# Varying a nanobody against a RutC family protein

One phenylalanine stands apart in this binding site. It comes from near the end of the target's chain, while the rest of the site comes from a strand and loops much nearer the beginning. The target is a RutC family protein from leotiomyceta, possibly a single domain of it, and the binder is a nanobody.

Target sequence: MPALKKVEVITDGAPAPLPFYSQGVKVGDMVYVSGSLGIDPSTGKFVEGTVADRTTQILKNISNILEAAGTSLHNAVKLNVFLTDMENFSILNEAYEKFFTQGVRPIRTCVAVKQLPFGTDVEIEASAHL

Starting nanobody: QVKLEESGGGSVQAGGSLRLSCAASGHTSNALLSGWFRQVPGKEREGVARILKRNGIAWYADSVRDRFTISQDNAKNTVYLQMNSLKLEDTAIYYCTLQLLSTNPTEYFEEVWGQGTQVTVSS

Computed backbone of the complex, before any changes:
């Protein structure tokens, strides 16, 4: 039987990846999505507002990558959420919950970190099944 | 400073073809994505085609799918738009764009735009 191999997932509905990582990869029945930031892929700028606005954009970017892979956020298995300040936990959750309203919700880790790329305040990585 | 220079625009009869070129000058080693947009005066610009620098994967607007082809020659720092089976509604100013990884700490990429080249399709 052929060995499992990684298949790159890429869409113009999320910020273009740097040369040394992928937006997503498929392997077996799973899709893994790189940590995503609250960047509007059409402008290259972080969306203004609160952690909620950036979380909404992050989940849209992840959704577009998962859709390009042939799955969706409904099939998310695990999300890892990174904040720079846990005082934003409830604000994050207000935006987050709008994306997971049906079925079995994905498992989640949420932690605070010292810094995130570009000085932003929220980053999320995800995995999903096909 | 990166600059983009479009060429190849002009007038053509419906059903005809044109090839647009976009030559980049300056340091483009941090380029991520090239693209073409178009704008009819007084209307919002619309995306036409985009191409990923590292592997050439391309995306197209539905209105041009199967008629337009984006391609690149990285040795010449040039991106092309081959436009076939042109229609009256393809008349617009065409702009090329290049997304570069930003050095600004608040932005992921910067986008450089060319000056635009007019494409006019007549019956």
């Amino acid at each position: 039987m052929p060995a499992l191999k990684k298949v790159e997932v890429i869409t113009d509905g999320a910020p273009a990846p740097l040369p040394f990582y992928s937006q997503g990869v498929k392997v077996g029945d799973m899709v893994y999505v790189s940590g995503s930031l609250g960047i509007d892929p059409s402008t290259g700028k972080f969306v203004e507002g609160t952690v909620a606005d950036r979380t909404t954009q992050i989940l849209k970017n992840i959704s577009n990558i998962l859709e390009a892979a042939g799955t969706s956020l409904h099939n998310a298995v695990k999300l890892n959420v990174f904040l720079t300040d846990m005082e934003n936990f409830s604000i994050l959750n207000e935006a987050y919950e709008k994306f997971f309203t049906q079925g079995v919700r994905p498992i989640r880790t949420c932690v605070a970190v010292k810094q995130l790329p570009f000085g932003t305040d929220v980053e999320i990585e995800a995995s999903a099944h096909l | 400073q990166v600059k983009l220079e479009e060429s190849g625009g002009g007038s053509v009869q419906a059903g005809g073809s044109l090839r647009l070129s976009c030559a980049a000058s300056g340091h483009t080693s941090n380029a991520l994505l090239s693209g073409w947009f178009r704008q009819v005066p007084g209307k919002e610009r619309e995306g036409v085609a985009r191409i990923l620098k590292r592997n050439g994967i391309a995306w197209y607007a539905d209105s041009v799918r199967d008629r337009f082809t984006i391609s690149q020659d990285n040795a010449k720092n040039t991106v092309y738009l081959q436009m076939n089976s042109l229609k009256l509604e393809d008349t617009a100013i065409y702009y090329c764009t290049l997304q570069l990884l930003s050095t600004n700490p608040t932005e992921y990429f910067e986008e450089v735009w060319g000056q635009g080249t007019q494409v006019t399709v007549s019956s």

Every structure and outcome here is computed by a prediction model, with nothing measured in an assay. Numbering runs sequentially along each chain, without an antibody scheme. Mutations are always in the nanobody, and each variant is built on and compared with the current lead.

## L52E

L52, in CDR2, rests against target I10. With L52E, the starting design is predicted to remain the better binder by far. The variant has no reliable placement, plausibly because a charged carboxylate makes a poor neighbor for isoleucine.

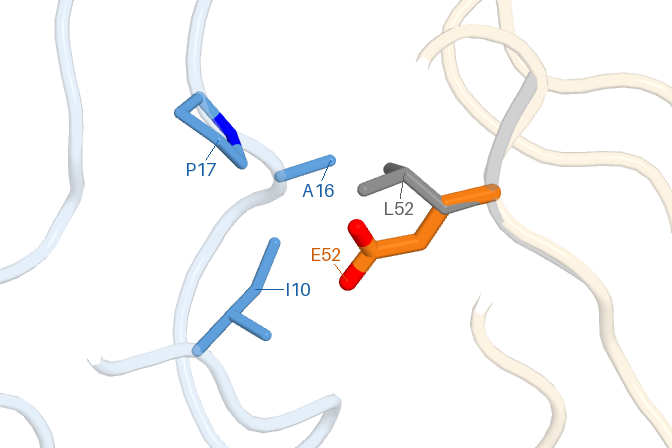
L52E, laid onto the earlier pose near I10, A16 and P17, with the old side chain gray, the new one orange and target residues blue. Throughout, dashed lines are the polar contacts of just the one model drawn; some don't hold up in repeat predictions, and the text doesn't count them.

## E107Y

E107, in CDR3, lies against target K45 without forming a salt bridge. The E107Y mutation boosts predicted affinity and becomes the current lead. Tyrosine touches target G44 as well as K45, and nanobody L52 gains contact with target P17. An uncharged side chain may suit this spot better, despite the nearby lysine.

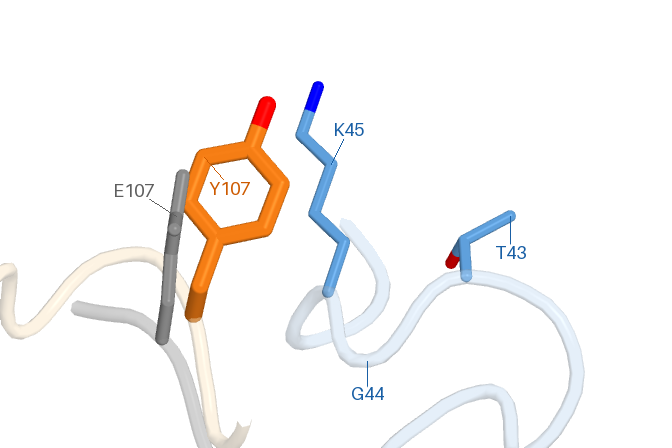
E107Y beside target T43, G44 and K45.

## T106H

T106, in CDR3, touches target K45 and makes a backbone-to-backbone hydrogen bond with target F46. With T106H, the predicted verdict is improvement, and the mutation is kept. The backbone bond survives, while the K45 contact goes, as does a salt bridge from nanobody R50 to target D12. These losses do not explain the gain.

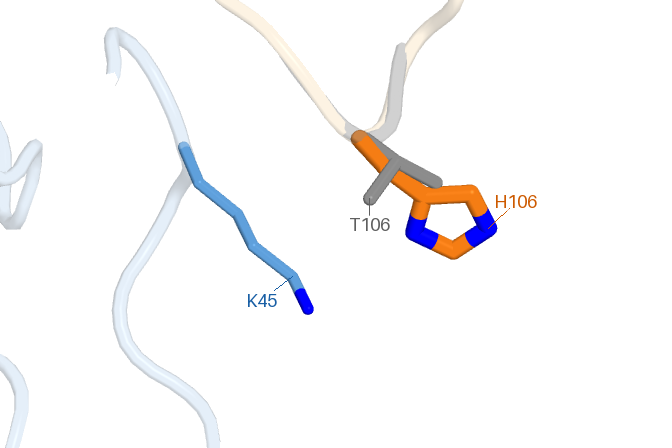
T106H beside target K45.

## H106G

H106 holds the target only through that backbone bond to F46. After H106G, predicted affinity is higher, making this the current lead. The bond persists, R50 regains its salt bridge, and nanobody F109 adds a backbone hydrogen bond with target G44. Glycine's flexibility may help CDR3 settle along the target's loop.

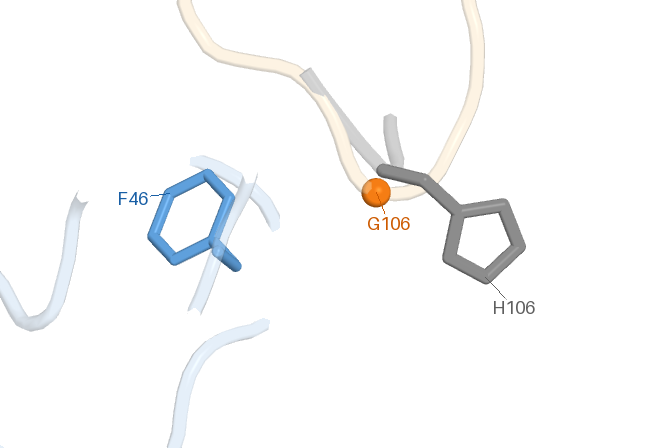
H106G beside target F46.

## G56D

G56, in CDR2, has no consistent contact with the target. G56D makes predicted binding essentially no different, so glycine stays. Aspartate finds no steady partner either, which probably explains the indifference.

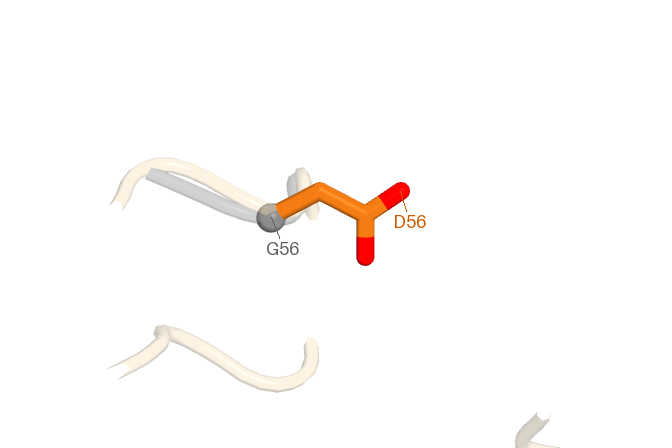
G56D, with no target residue close enough to draw.

## L32M + Q99Y

L32, in CDR1, leans on target L18, while Q99, in CDR3, grazes target A16 and P41. In the L32M + Q99Y variant, modelled recognition is far poorer, and both mutations are dropped. No dependable complex emerges. Tyrosine might crowd the interface or methionine might fit less snugly, but their effects cannot be separated.

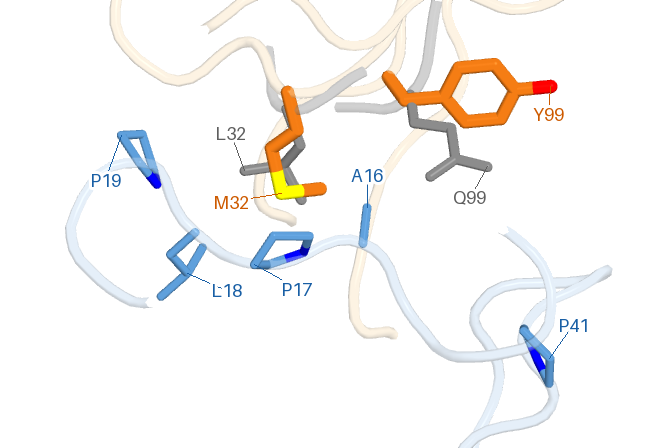
L32M + Q99Y near target A16, P17, L18, P19 and P41.

## S34A

S34, in CDR1, makes no lasting target contact. With S34A, the current lead is about matched as a predicted binder and stays in place. Alanine also stays clear of the target. The R50 salt bridge to target D12 disappears, suggesting it is dispensable.

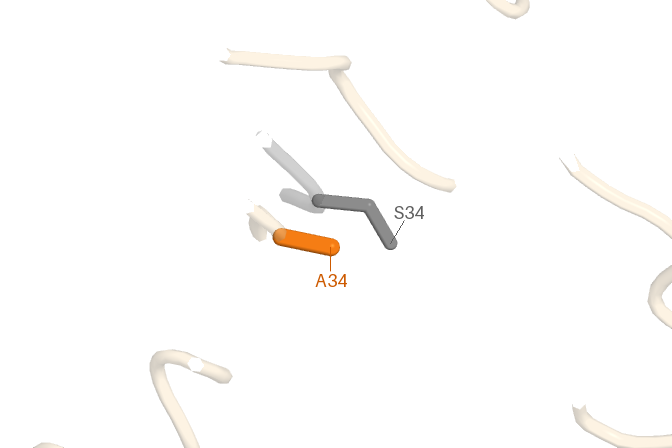
S34A, with no target residue within drawing range.

## L33A + I57A

L33, in CDR1, sits against target A16, and I57, in CDR2, against target E8. The L33A + I57A pair raises predicted affinity, and both are carried forward. The alanines only brush the target, but nanobody L52 now touches target P17, and nanobody Y108 gains a hydrogen bond to the backbone of target L18. Trimming bulk may let these neighbors seat better, though neither mutation can be credited alone.

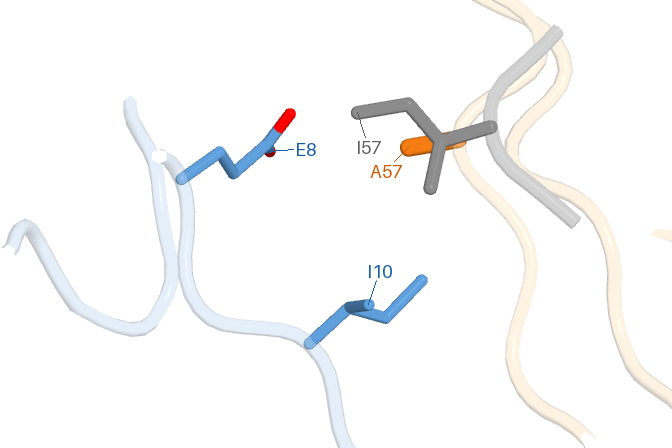
I57A beside target E8 and I10.

## F109I

F109, in CDR3, covers target T43 and G44 and shares a backbone hydrogen bond with G44. If F109I is introduced, the predicted verdict is severe impairment, so phenylalanine stays. The model cannot place the variant with confidence. A flat ring may lie over glycine's exposed backbone in a way a branched chain cannot.

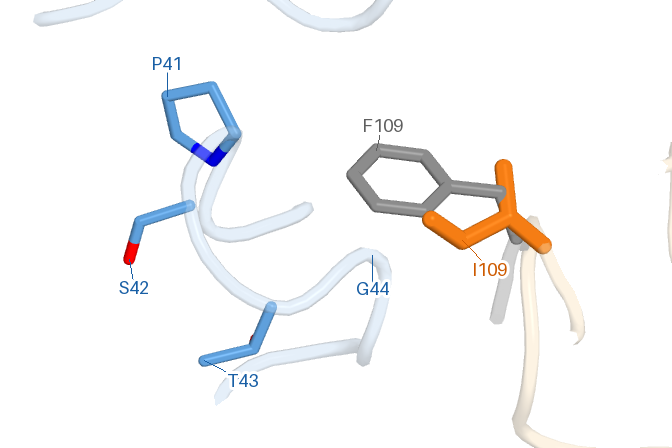
F109I beside target P41, S42, T43 and G44.

## A57I + G106T

A57 skims target E8 and I10, and G106 bonds to the backbone of target F46. After A57I + G106T, which restores two starting residues, predicted affinity is much lower, and neither is kept.

Isoleucine now touches target I10 and threonine touches target K45. However, nanobody R54, Y108 and F109 lose hydrogen bonds to the backbones of target P19, L18 and G44, respectively. Either side chain, or both, may buy local contact at the expense of the wider fit.

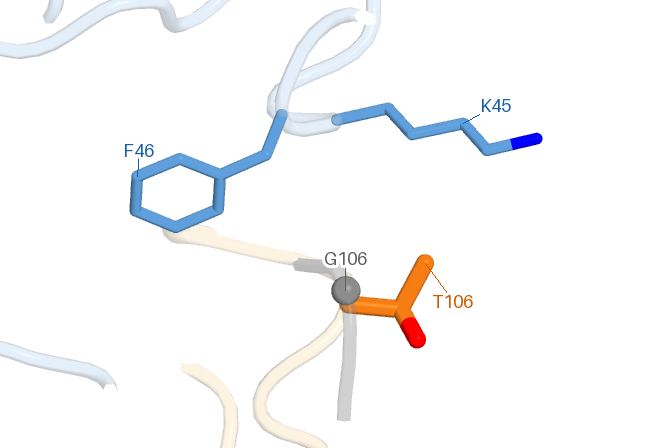
G106T beside target K45 and F46.

## R54K

R54, in CDR2, forms a salt bridge with target E8, rests on P19 and hydrogen bonds to the backbones of P19 and Y21. R54K leaves predicted binding about the same, and arginine is retained. Lysine keeps everything except the hydrogen bond to P19, so a long, positive side chain appears to be enough.

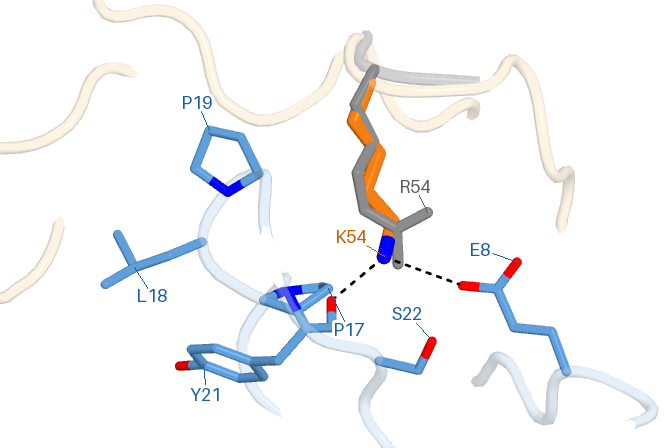
R54K among target E8, P17, L18, P19, Y21 and S22.

## Y107V

Y107 lies along target K45. In the Y107V variant, predicted recognition is intact, and the current lead is unchanged. Valine makes only glancing contact with target G44, K45 and F46. The earlier gain at this position may therefore owe more to removing glutamate than to adding a ring.

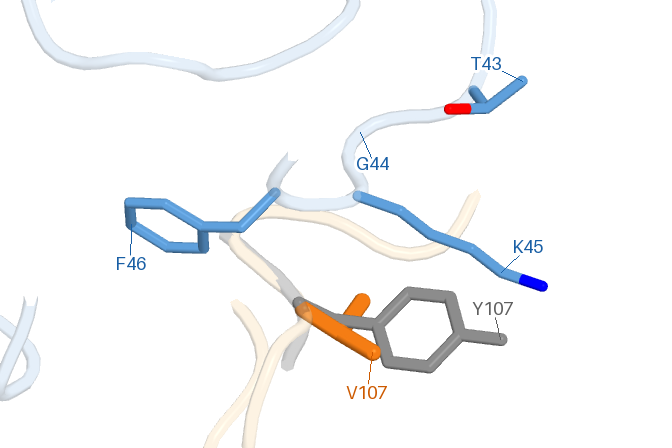
Y107V beside target T43, G44, K45 and F46.

## W59K

W59, in CDR2, spreads across target I10, T11 and D12. Against W59K, the current lead is predicted to be much the better binder, so it stays. The variant has no convincing pose. Although lysine could in principle pair with D12, losing nonpolar cover over I10 probably matters more.

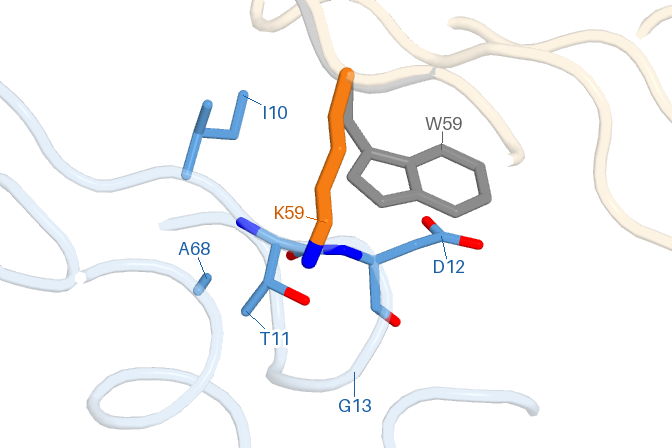
W59K, laid onto the earlier pose near target I10, T11, D12, G13 and A68.

## F109M

F109 again starts from its place over target T43 and G44. The F109M mutation badly compromises predicted affinity and is discarded. No trustworthy pose results. With both methionine and isoleucine falling short, hydrophobicity alone seems unable to replace the ring.

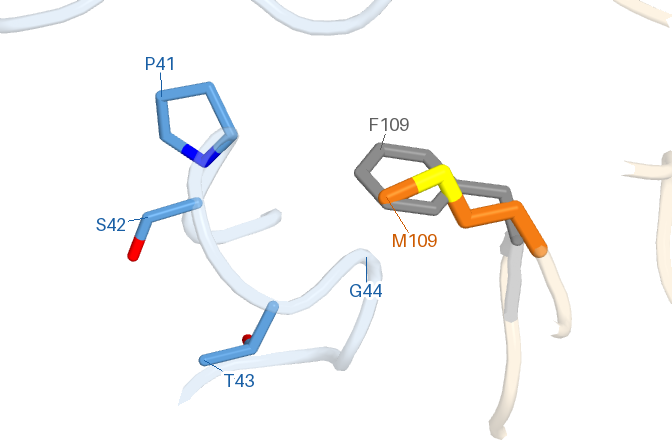
F109M beside target P41, S42, T43 and G44.

## Y108W

Y108, in CDR3, nestles among target P15, L18, I39 and F118, and hydrogen bonds to the backbones of A16, L18 and G44. For Y108W, the predicted verdict is impairment, and tyrosine stays.

Tryptophan keeps much of this and reaches target L37, but loses the P15 contact and the L18 hydrogen bond. Neighboring F109 also loses its bond to target G44. The larger ring seems to fit, at the cost of tyrosine's precise bonding.

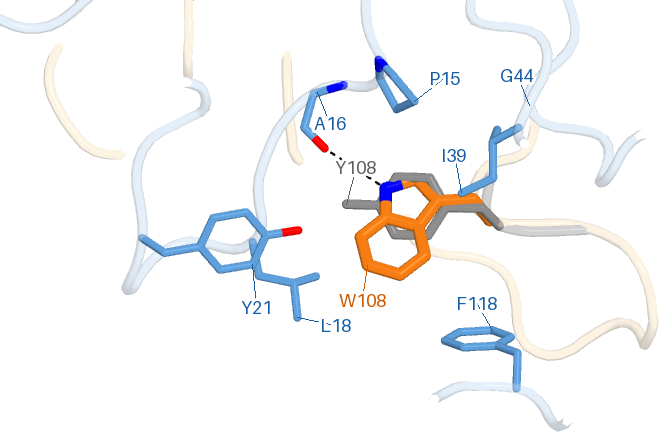
Y108W among target P15, A16, L18, Y21, I39, G44 and F118.

## Y107F + F109Q

Y107 contacts target K45, while F109 lies on target T43 and G44. After Y107F + F109Q, predicted affinity is far lower, and the pair is set aside. The complex cannot be modelled reliably. Glutamine is the likelier cause, since position 107 accepts valine and other replacements of F109 fare badly, but this variant does not isolate it.

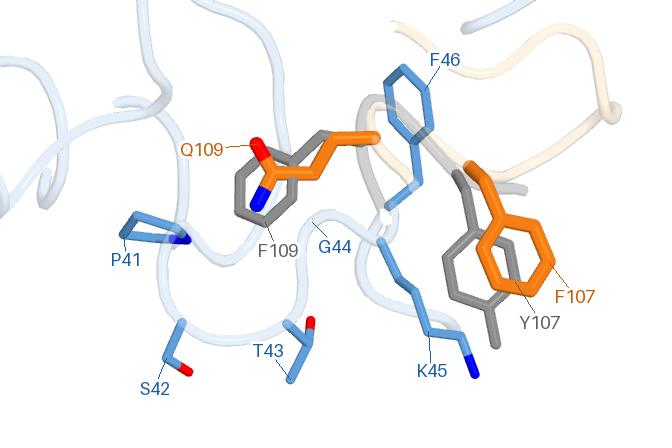
Y107F + F109Q along target P41 through F46.

## Y108I

Y108 fills the pocket lined by target P15, L18, I39 and F118. Y108I makes predicted binding much weaker and is not adopted. The model finds no credible pose. Isoleucine is shorter and has no side-chain hydrogen bond donor, so it probably neither fills the pocket nor secures its rim.

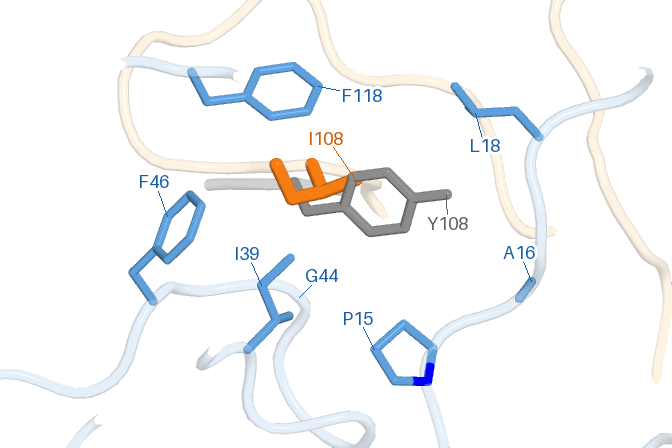
Y108I among target P15, A16, L18, I39, G44, F46 and F118.

## W59I

W59 covers target I10, T11 and D12. In the W59I variant, modelled recognition is about as good, and the current lead keeps tryptophan. Isoleucine touches the same residues, and nanobody R50 gains packing against target D12. Set beside W59K, this suggests a need for nonpolar bulk, aromatic or otherwise.

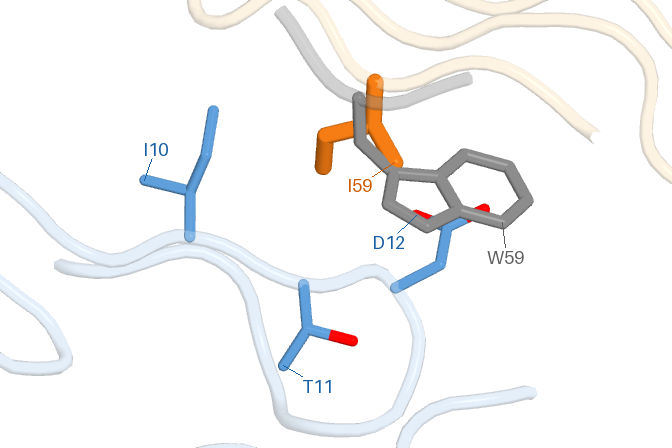
W59I beside target I10, T11 and D12.

## The best design

The best design carries L33A + I57A + T106G + E107Y. It has a confidently modelled interface and is predicted to bind far better than the starting nanobody.

Final sequence: QVKLEESGGGSVQAGGSLRLSCAASGHTSNALASGWFRQVPGKEREGVARILKRNGAAWYADSVRDRFTISQDNAKNTVYLQMNSLKLEDTAIYYCTLQLLSTNPGYYFEEVWGQGTQVTVSS

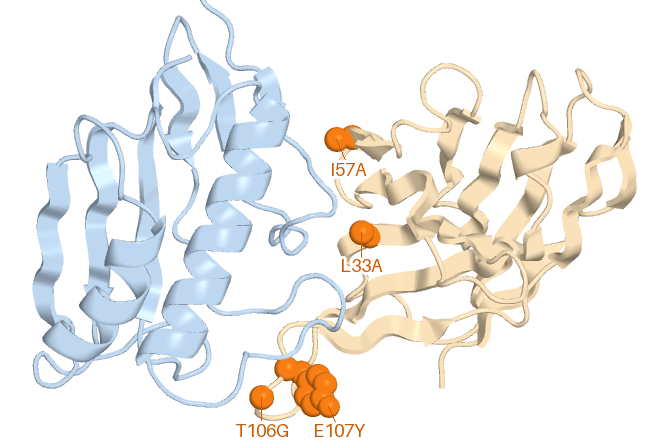
The final complex, with the target pale blue, the nanobody pale orange and the side chains that differ from the start as orange spheres.

## What this target wants

In CDR3, the predictions favor tyrosine at 108, filling the pocket beside target F118 and bonding to the surrounding backbone, and phenylalanine at 109, lying over target T43 and G44. Every replacement tried at either position lowers predicted binding, aliphatic ones drastically. Glycine is preferred at 106, where the backbone makes the bond to target F46. Position 107 takes tyrosine or valine, while glutamate looks less suitable.

In CDR2, the predictions favor nonpolar side chains facing target I10: leucine at 52, and tryptophan or isoleucine at 59. Charge at either position is best avoided, whereas position 54 suits arginine or lysine opposite target E8.

At the margins, the predictions favor alanines at 33 and 57, taken as a pair, and disfavor L32M + Q99Y together. Extra side-chain contact appears to be a poor trade when it costs hydrogen bonds to the target's backbone.